Biochemist: How does a small helical binder hold a site where greasy side chains lie among charged and polar ones? The target is the VapC45 PIN like domain-containing protein from Planktothrix.

Target sequence: MTAQVIFFIDRCLGRVKVPESLRNAGATVEIHDAHFPQNIRDEEWLIEVGNRHWVVLTKDEKIGYRTSQILSIAQANVRVFVLASTNLSGDAIASTFVNTLPKMTKFALNHPPPFIAKVYQSGRVISWRNNTELLRRIEL

Starting binder: MESRKERIAADLVRRAREFLRRGSKDRSEAEAYATIMRKVARKSSNPERAREARRLYRELLALLQ

Backbone model:
């Protein structure tokens, strides 16, 4: 039992299958809808998640491309894992996160925030935007 | 009661202190924090925060020497 990481499940991953599968695998999980309204802006909930040191799981790849999203992650000091595999069923998405749970946990404990990493159905967890890269994006 | 920008600035100062406390030798991260501390020092409306950011900036520059 080395679950020192709390995973926050972004609303795009749903409220049932992914959270339940991860909890059954021993993860500590928080879900978007338990804490925030559906229409909250990403920059708002990212700040709260960052303050709580929760690690975000999402499938929204735009988070690694869009300047506004990248800036929000960097300013909020958040660690993010993005599902990089496309066109997966809900069951395949859940199994992918469950299968990578040990690697995601180790990655999150060994890499300083902020970061964005990709998670693949193959079981790989790959750095996409490391902390130094994201820090350079911060504007005041 | 601080603005959102000042809360972000306070957090950036805390993050720079943590980086220095870790004893990291990562030059890229040190350069990024030095840039951030200079921005905080110039833009913060909190005088104590601006002073701390200048102090941390100097420490980060010394690390980079």
């Amino acid at each position: 039992m080395t679950a020192q990481v709390i995973f926050f499940i972004d609303r795009c991953l749903g409220r049932v299958k992914v959270p339940e599968s991860l909890r059954n695998a021993g993860a500590t999980v928080e879900i978007h809808d338990a804490h925030f309204p559906q229409n909250i802006r990403d920059e708002e909930w990212l700040i709260e998640v960052g303050n709580r040191h929760w690690v975000v799981l999402t499938k929204d790849e735009k988070i690694g491309y869009r300047t506004s999203q990248i800036l929000s992650i960097a300013q909020a000091n958040v660690r993010v894992f993005v599902l990089a595999s496309t066109n997966l069923s809900g069951d395949a998405i859940a199994s992918t996160f469950v299968n990578t749970l040990p690697k995601m946990t180790k990655f999150a404990l060994n890499h300083p925030p902020p970061f964005i990493a990709k998670v693949y159905q193959s079981g790989r967890v790959i750095s996409w935007r490391n902390n130094t890269e994201l820090l350079r994006r911060i504007e005041l | 009661m601080e603005s959102r920008k000042e809360r972000i600035a306070a957090d950036l100062v805390r993050r720079a202190r943590e980086f220095l406390r870790r004893g990291s030798k990562d030059r890229s991260e040190a350069e990024a924090y030095a840039t951030i501390m200079r921005k905080v020092a110039r833009k913060s409306s909190n005088p104590e925060r601006a002073r701390e950011a200048r102090r941390l900036y100097r420490e980060l520059l010394a690390l980079l020497q």

Structural biologist: It must cover the hydrophobic groups while leaving the polar ones suitable partners. Every structure and outcome here is computed, and none is measured. Initially, the binder's second helix lies against target Leu135 and Leu140, while its first reaches Ile138, Leu140 and the stretch from Ala74 to Asn77.

Biochemist: Does Asp11Glu with Lys43Arg improve binding, or is it a liability?

Structural biologist: It's a predicted liability. Binder Lys43, in the second helix, hydrogen-bonds to the backbone of target Leu140; arginine keeps only the packing there, which may explain the decline. Binder position 11 grazes the target either way, and Ser28 loses contact with target Thr132.

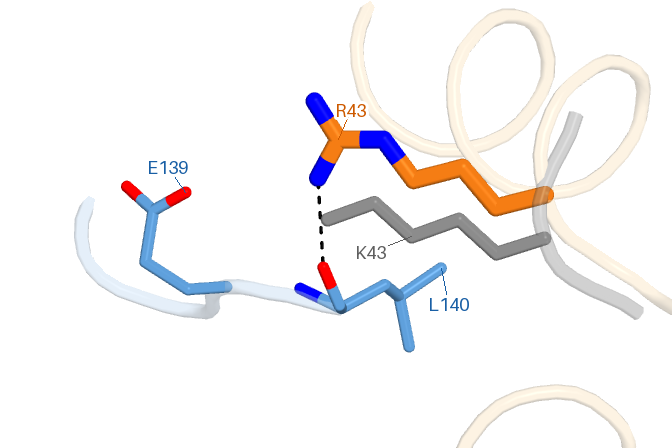
Lys43Arg near target Glu139 and Leu140, with the old side chain gray, the new one orange and target residues blue. Throughout, dashed lines are the polar contacts of just the one model drawn; a bond that most other predictions lack is treated as absent in the text.

Biochemist: Would a candidate with Arg15Met and Ile36Leu bind better or worse than the working design?

Structural biologist: Far worse, as modelled. Arg15, in the binder's first helix, hydrogen-bonds to target Asn77 and the backbone of Ala74 and Gln75, which methionine's side chain cannot do. The binder shifts, and its residue 36 moves from target Leu135 to Leu71.

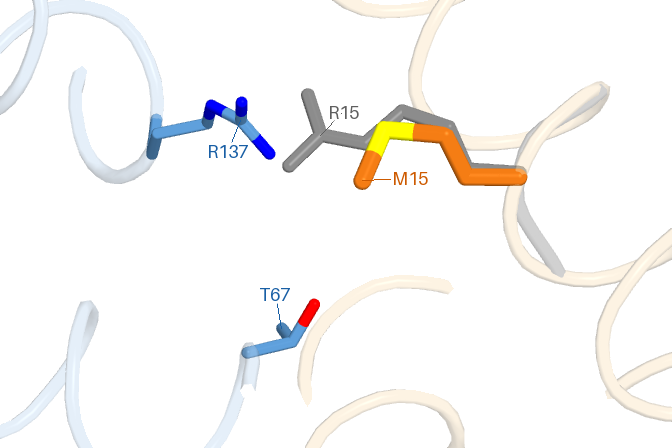
Arg15Met with target Thr67 and Arg137, the old binder laid onto the new pose.

Biochemist: What happens if we go with Arg15Tyr and Lys39Val?

Structural biologist: Predicted binding gets much weaker, and the binder has no reliable placement. Besides removing Arg15, this removes binder Lys39, which bonds to the target's Ile138 backbone and pairs with Glu139. Valine offers neither a donor nor a charge.

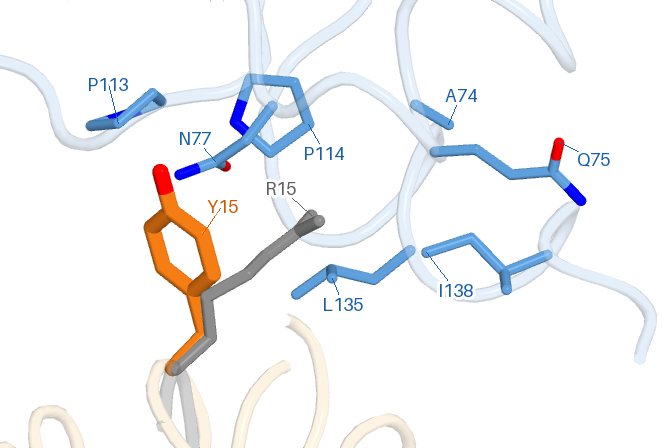
Arg15Tyr laid onto the earlier pose, near target Ala74, Gln75 and Asn77.

Biochemist: Do Arg14Gln, Arg15Glu and Tyr33Gln help or hurt?

Structural biologist: They hurt badly in the prediction, leaving the binding mode uncertain. Binder Arg14 has no steady contact to lose, but glutamate is a poor partner for the backbone carbonyls Arg15 addresses, and replacing Tyr33 takes an aromatic ring off target Leu135.

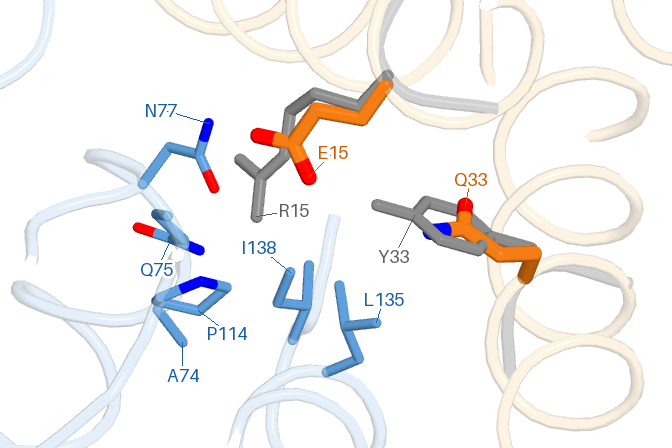
Arg15Glu and Tyr33Gln laid onto the earlier pose, near target Gln75, Asn77 and Leu135.

Biochemist: Should I expect better or worse binding from Lys5Tyr with Asp26Gln?

Structural biologist: Expect much worse. Tyrosine rests against target Leu140, which binder Lys5 only brushes, but binder Val40 loses that leucine and Lys39 loses both polar contacts. The ring may displace the target's tail. Binder position 26, in a loop, makes no steady contact either way.

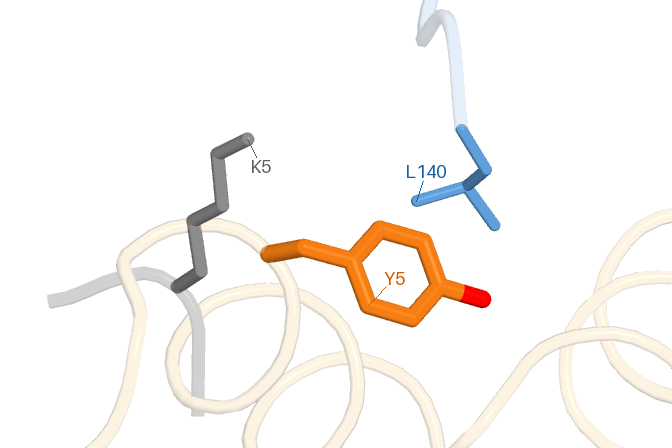
Lys5Tyr beside target Leu140.

Biochemist: What happens with Lys5Met and Asp11Asn?

Structural biologist: Predicted binding improves, so both mutations enter the working design. Met5 turns lysine's glancing contact with target Leu140 into packing, perhaps fitting more easily than a rigid ring. Binder Asn11 sheds a charge and skims target Asn51 and Gln75, while Ile8 gains contact with Gln75. Neither mutation can take sole credit.

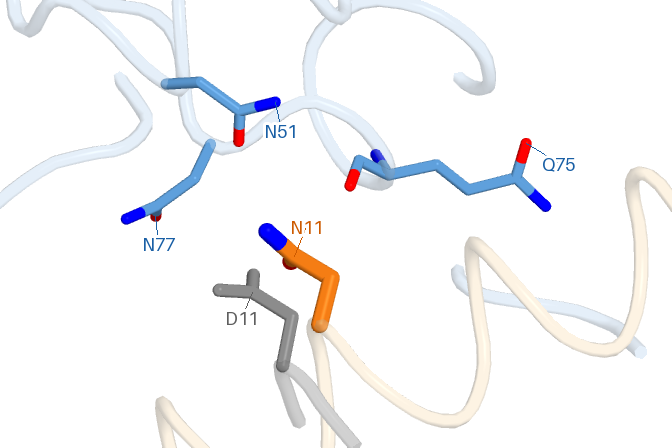
Asp11Asn near target Asn51, Gln75 and Asn77.

Biochemist: Are Ile8Lys, Ser28Asp and Ile36Val an improvement or a liability?

Structural biologist: Neither; they're predicted to be about neutral and aren't kept. Binder Lys8 retains the packing on target Gln75 and adds a backbone hydrogen bond. Residue 28 trades target Thr132 for a backbone hydrogen bond with Arg136, and Val36 still meets Leu135. Binder Ala32 and Lys39 gain contacts, but Lys43 loses its bond to Leu140, possibly offsetting them.

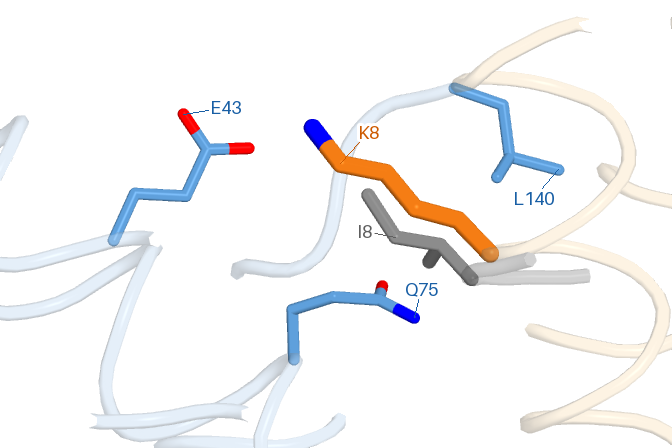
Ile8Lys near target Glu43, Gln75 and Leu140.

Biochemist: Does a candidate with Ala10Arg, Glu29Ile and Thr35Gly bind better or worse?

Structural biologist: Far worse, by prediction. Binder Glu29 hydrogen-bonds to target Asn131 and lies against Thr132; isoleucine keeps neither contact. Binder positions 10 and 35 have no steady partners before or after, though glycine could loosen the second helix.

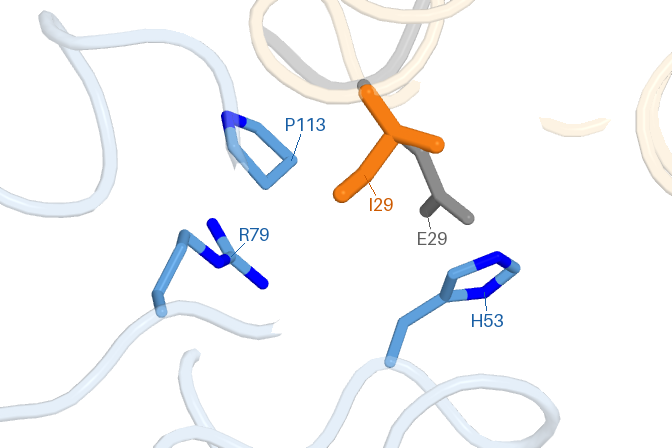
Glu29Ile with target His53, Arg79 and Pro113, the old binder laid onto the new pose.

Biochemist: What if we go with Leu12Asn and Arg15Glu?

Structural biologist: Modelled binding falls sharply, and no dependable pose emerges. Binder Leu12 covers target Ile138, a job that suits a small polar amide poorly, and glutamate again replaces Arg15's hydrogen-bond donors with acceptors.

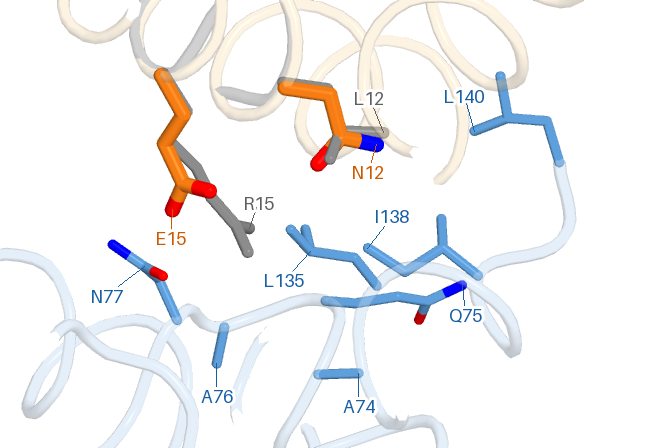
Leu12Asn and Arg15Glu laid onto the earlier pose, near target Gln75, Asn77 and Ile138.

Biochemist: Is Ile36Leu with Lys39Ala a gain or a liability?

Structural biologist: A large predicted liability, with the binder's position unresolved. Alanine cannot make binder Lys39's bond to the target's Ile138 backbone, and leucine changes the branching that Ile36 presents to target Leu135. Either could be responsible.

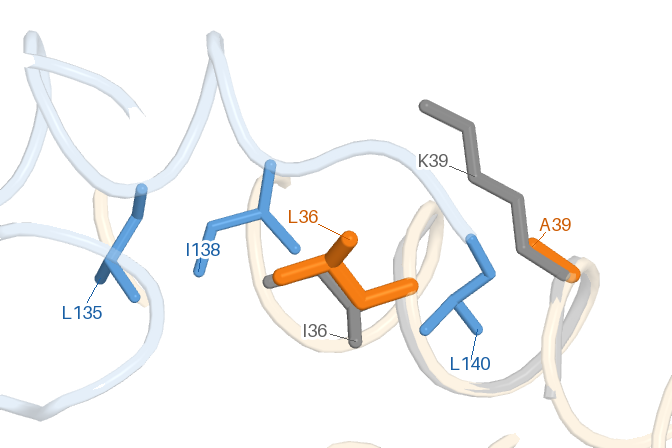
Ile36Leu and Lys39Ala laid onto the earlier pose, near target Leu135, Ile138 and Leu140.

Biochemist: Would Ile8Lys, Glu29Ile and Ile36Val bind better or worse than the working design?

Structural biologist: Much worse, the model says. Binder Lys8 hydrogen-bonds to target Gln75 and Glu31 gains a salt bridge with Arg136, but Ile29 forfeits the Asn131 bond and Val36 scarcely reaches Leu135. The neutral candidate shares two of these mutations, so I suspect Glu29Ile, although the absence of Ser28Asp could also matter.

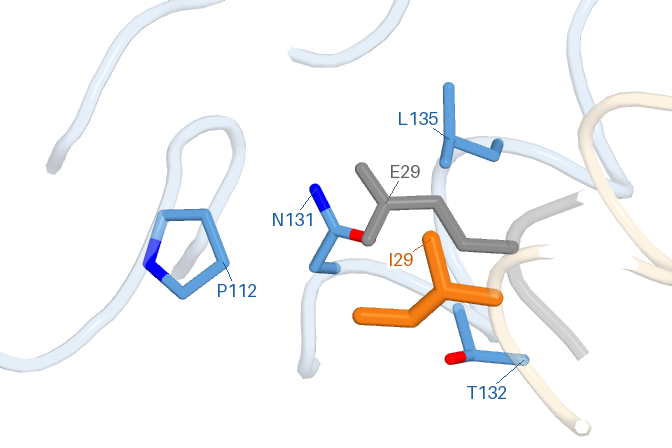
Glu29Ile near target Pro112, Asn131, Thr132 and Leu135.

Biochemist: What happens with Ile8Val, Ala32Leu and Ile36Glu?

Structural biologist: Predicted binding weakens greatly, without a trustworthy pose. Binder Ala32 and Ile36 both sit against target Leu135, where leucine may crowd the fit and glutamate would press a charge onto hydrocarbon. Valine also shortens the side chain facing target Gln75.

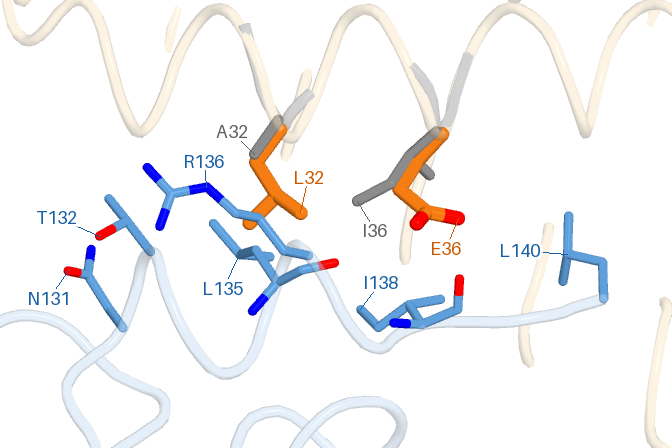
Ala32Leu and Ile36Glu laid onto the earlier pose, near target Leu135, Arg136 and Ile138.

Biochemist: Do Ile8Lys, Arg15Gly and Ser28Asp help or hurt?

Structural biologist: They help in the prediction, and all three join the working design. Binder Lys8 keeps target Gln75, adds Ile47 and forms a salt bridge with Glu43. Asp28 leaves target Thr132 to pair with Arg136, and binder Arg4 now engages Glu43, Glu44 and Ile47. Gly15 gives up arginine's hydrogen bonds, and binder Val40 loses target Leu140. Glycine may let the first helix settle toward the acidic patch in a way the larger replacements don't, but no candidate isolates it.

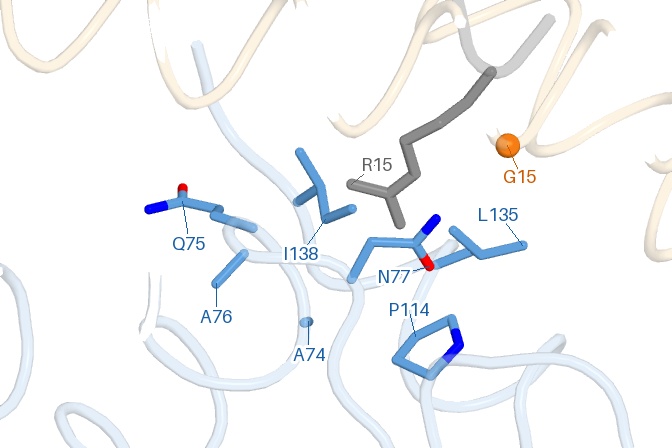
Arg15Gly near target Ala74, Gln75, Ala76 and Asn77.

Biochemist: Is binding better or worse with Leu12Phe, Arg22His and Glu29Leu?

Structural biologist: It's computed to be far worse. Binder residue 12 keeps target Ile138 but swaps Leu140 for Gln75, Asn77 and Leu135. His22 loses arginine's contact with target Pro112, and Leu29 touches Asn131 without hydrogen bonding. Binder Lys8 also loses its salt bridge, so the larger ring may be nudging the helix aside.

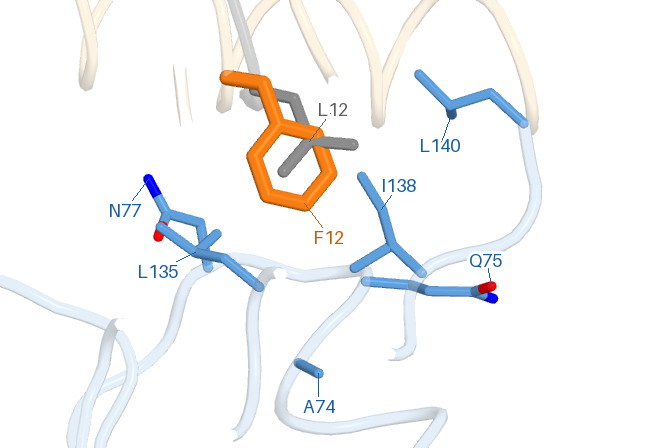
Leu12Phe among target Gln75, Asn77, Leu135, Ile138 and Leu140.

Biochemist: What if we go with Lys8Met, Glu18Ser and Asp28Arg?

Structural biologist: Predicted binding is roughly unchanged, so the working design stays. Binder Met8 keeps target Ile47 and Gln75 but loses Glu43, and Ser18 drops a faint contact with His53. Arg28 lies against target Thr132, bringing a like charge near Arg136. The contacts don't explain why this costs so little, but neither lost salt bridge looks indispensable.

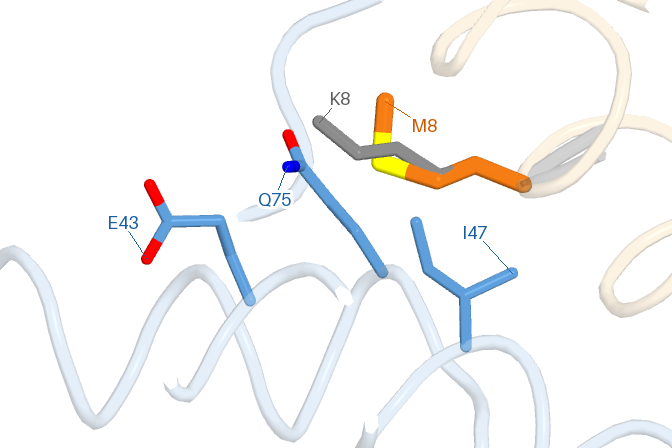
Lys8Met near target Glu43, Ile47 and Gln75.

Biochemist: Are Asp28Ser, Glu29Asp and Lys43Gln an improvement or a liability?

Structural biologist: A serious liability, as modelled. Binder Ser28 reduces the Arg136 salt bridge to a hydrogen bond, Asp29 bonds to target Thr132 as well as Asn131, and Gln43 loses the bond to Leu140. Binder Leu12, Ile36 and Lys39 also lose contacts with target Leu140, Leu135 and Ile138, respectively, which suggests a loosened grip on the tail.

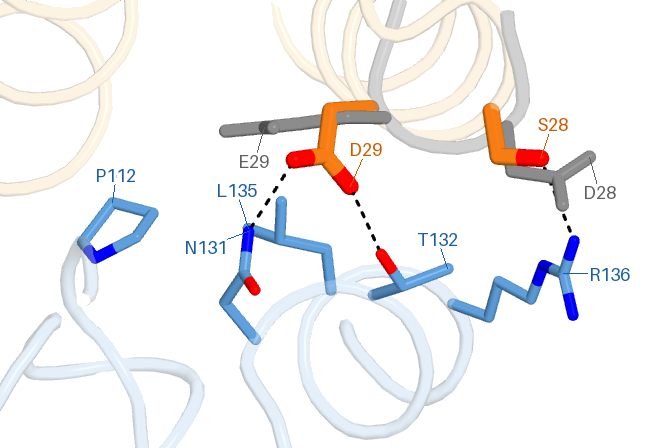
Asp28Ser and Glu29Asp near target Asn131, Thr132, Leu135 and Arg136.

Biochemist: Which design comes out best overall?

Structural biologist: The one carrying Lys5Met, Ile8Lys, Asp11Asn, Arg15Gly and Ser28Asp. It is predicted to bind far better than the start, with a confidently modelled interface.

Final binder: MESRMERKAANLVRGAREFLRRGSKDRDEAEAYATIMRKVARKSSNPERAREARRLYRELLALLQ

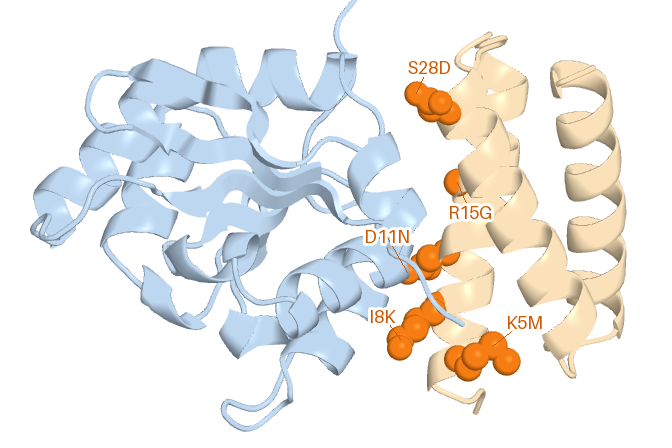
The final complex, with the target pale blue, the binder pale orange and side chains that differ from the start as orange spheres.

Biochemist: So what does this target want from a binder?

Structural biologist: The predictions favor closely fitted hydrophobic contacts with polar anchors around them. Binder Ala32, Tyr33 and Ile36 cover target Leu135, while Leu12 meets Ile138 and Leu140. Binder Lys39 and Lys43 donate hydrogen bonds to the backbone of that tail, and Glu29 bonds to target Asn131.

Along the first helix, they favor basic Arg4, Arg7 and Lys8 facing target Glu43 and Glu44, with Asn11 bonding to the backbone of Ile47 and Ala76, and Arg14 to that of Gly50. Binder Asp28 complements target Arg136, though positions 8 and 28 tolerate other chemistry. Position 5 accommodates methionine, and position 15 glycine when Lys8 and Asp28 accompany it.

Since the mutations come in groups, the cautions are inferences. The predictions disfavor rings at binder positions 5 and 12, methionine, tyrosine or glutamate at 15, polar or bulkier residues in the hydrophobic contacts, and replacing Glu29, Lys39 or Lys43, even with similar side chains.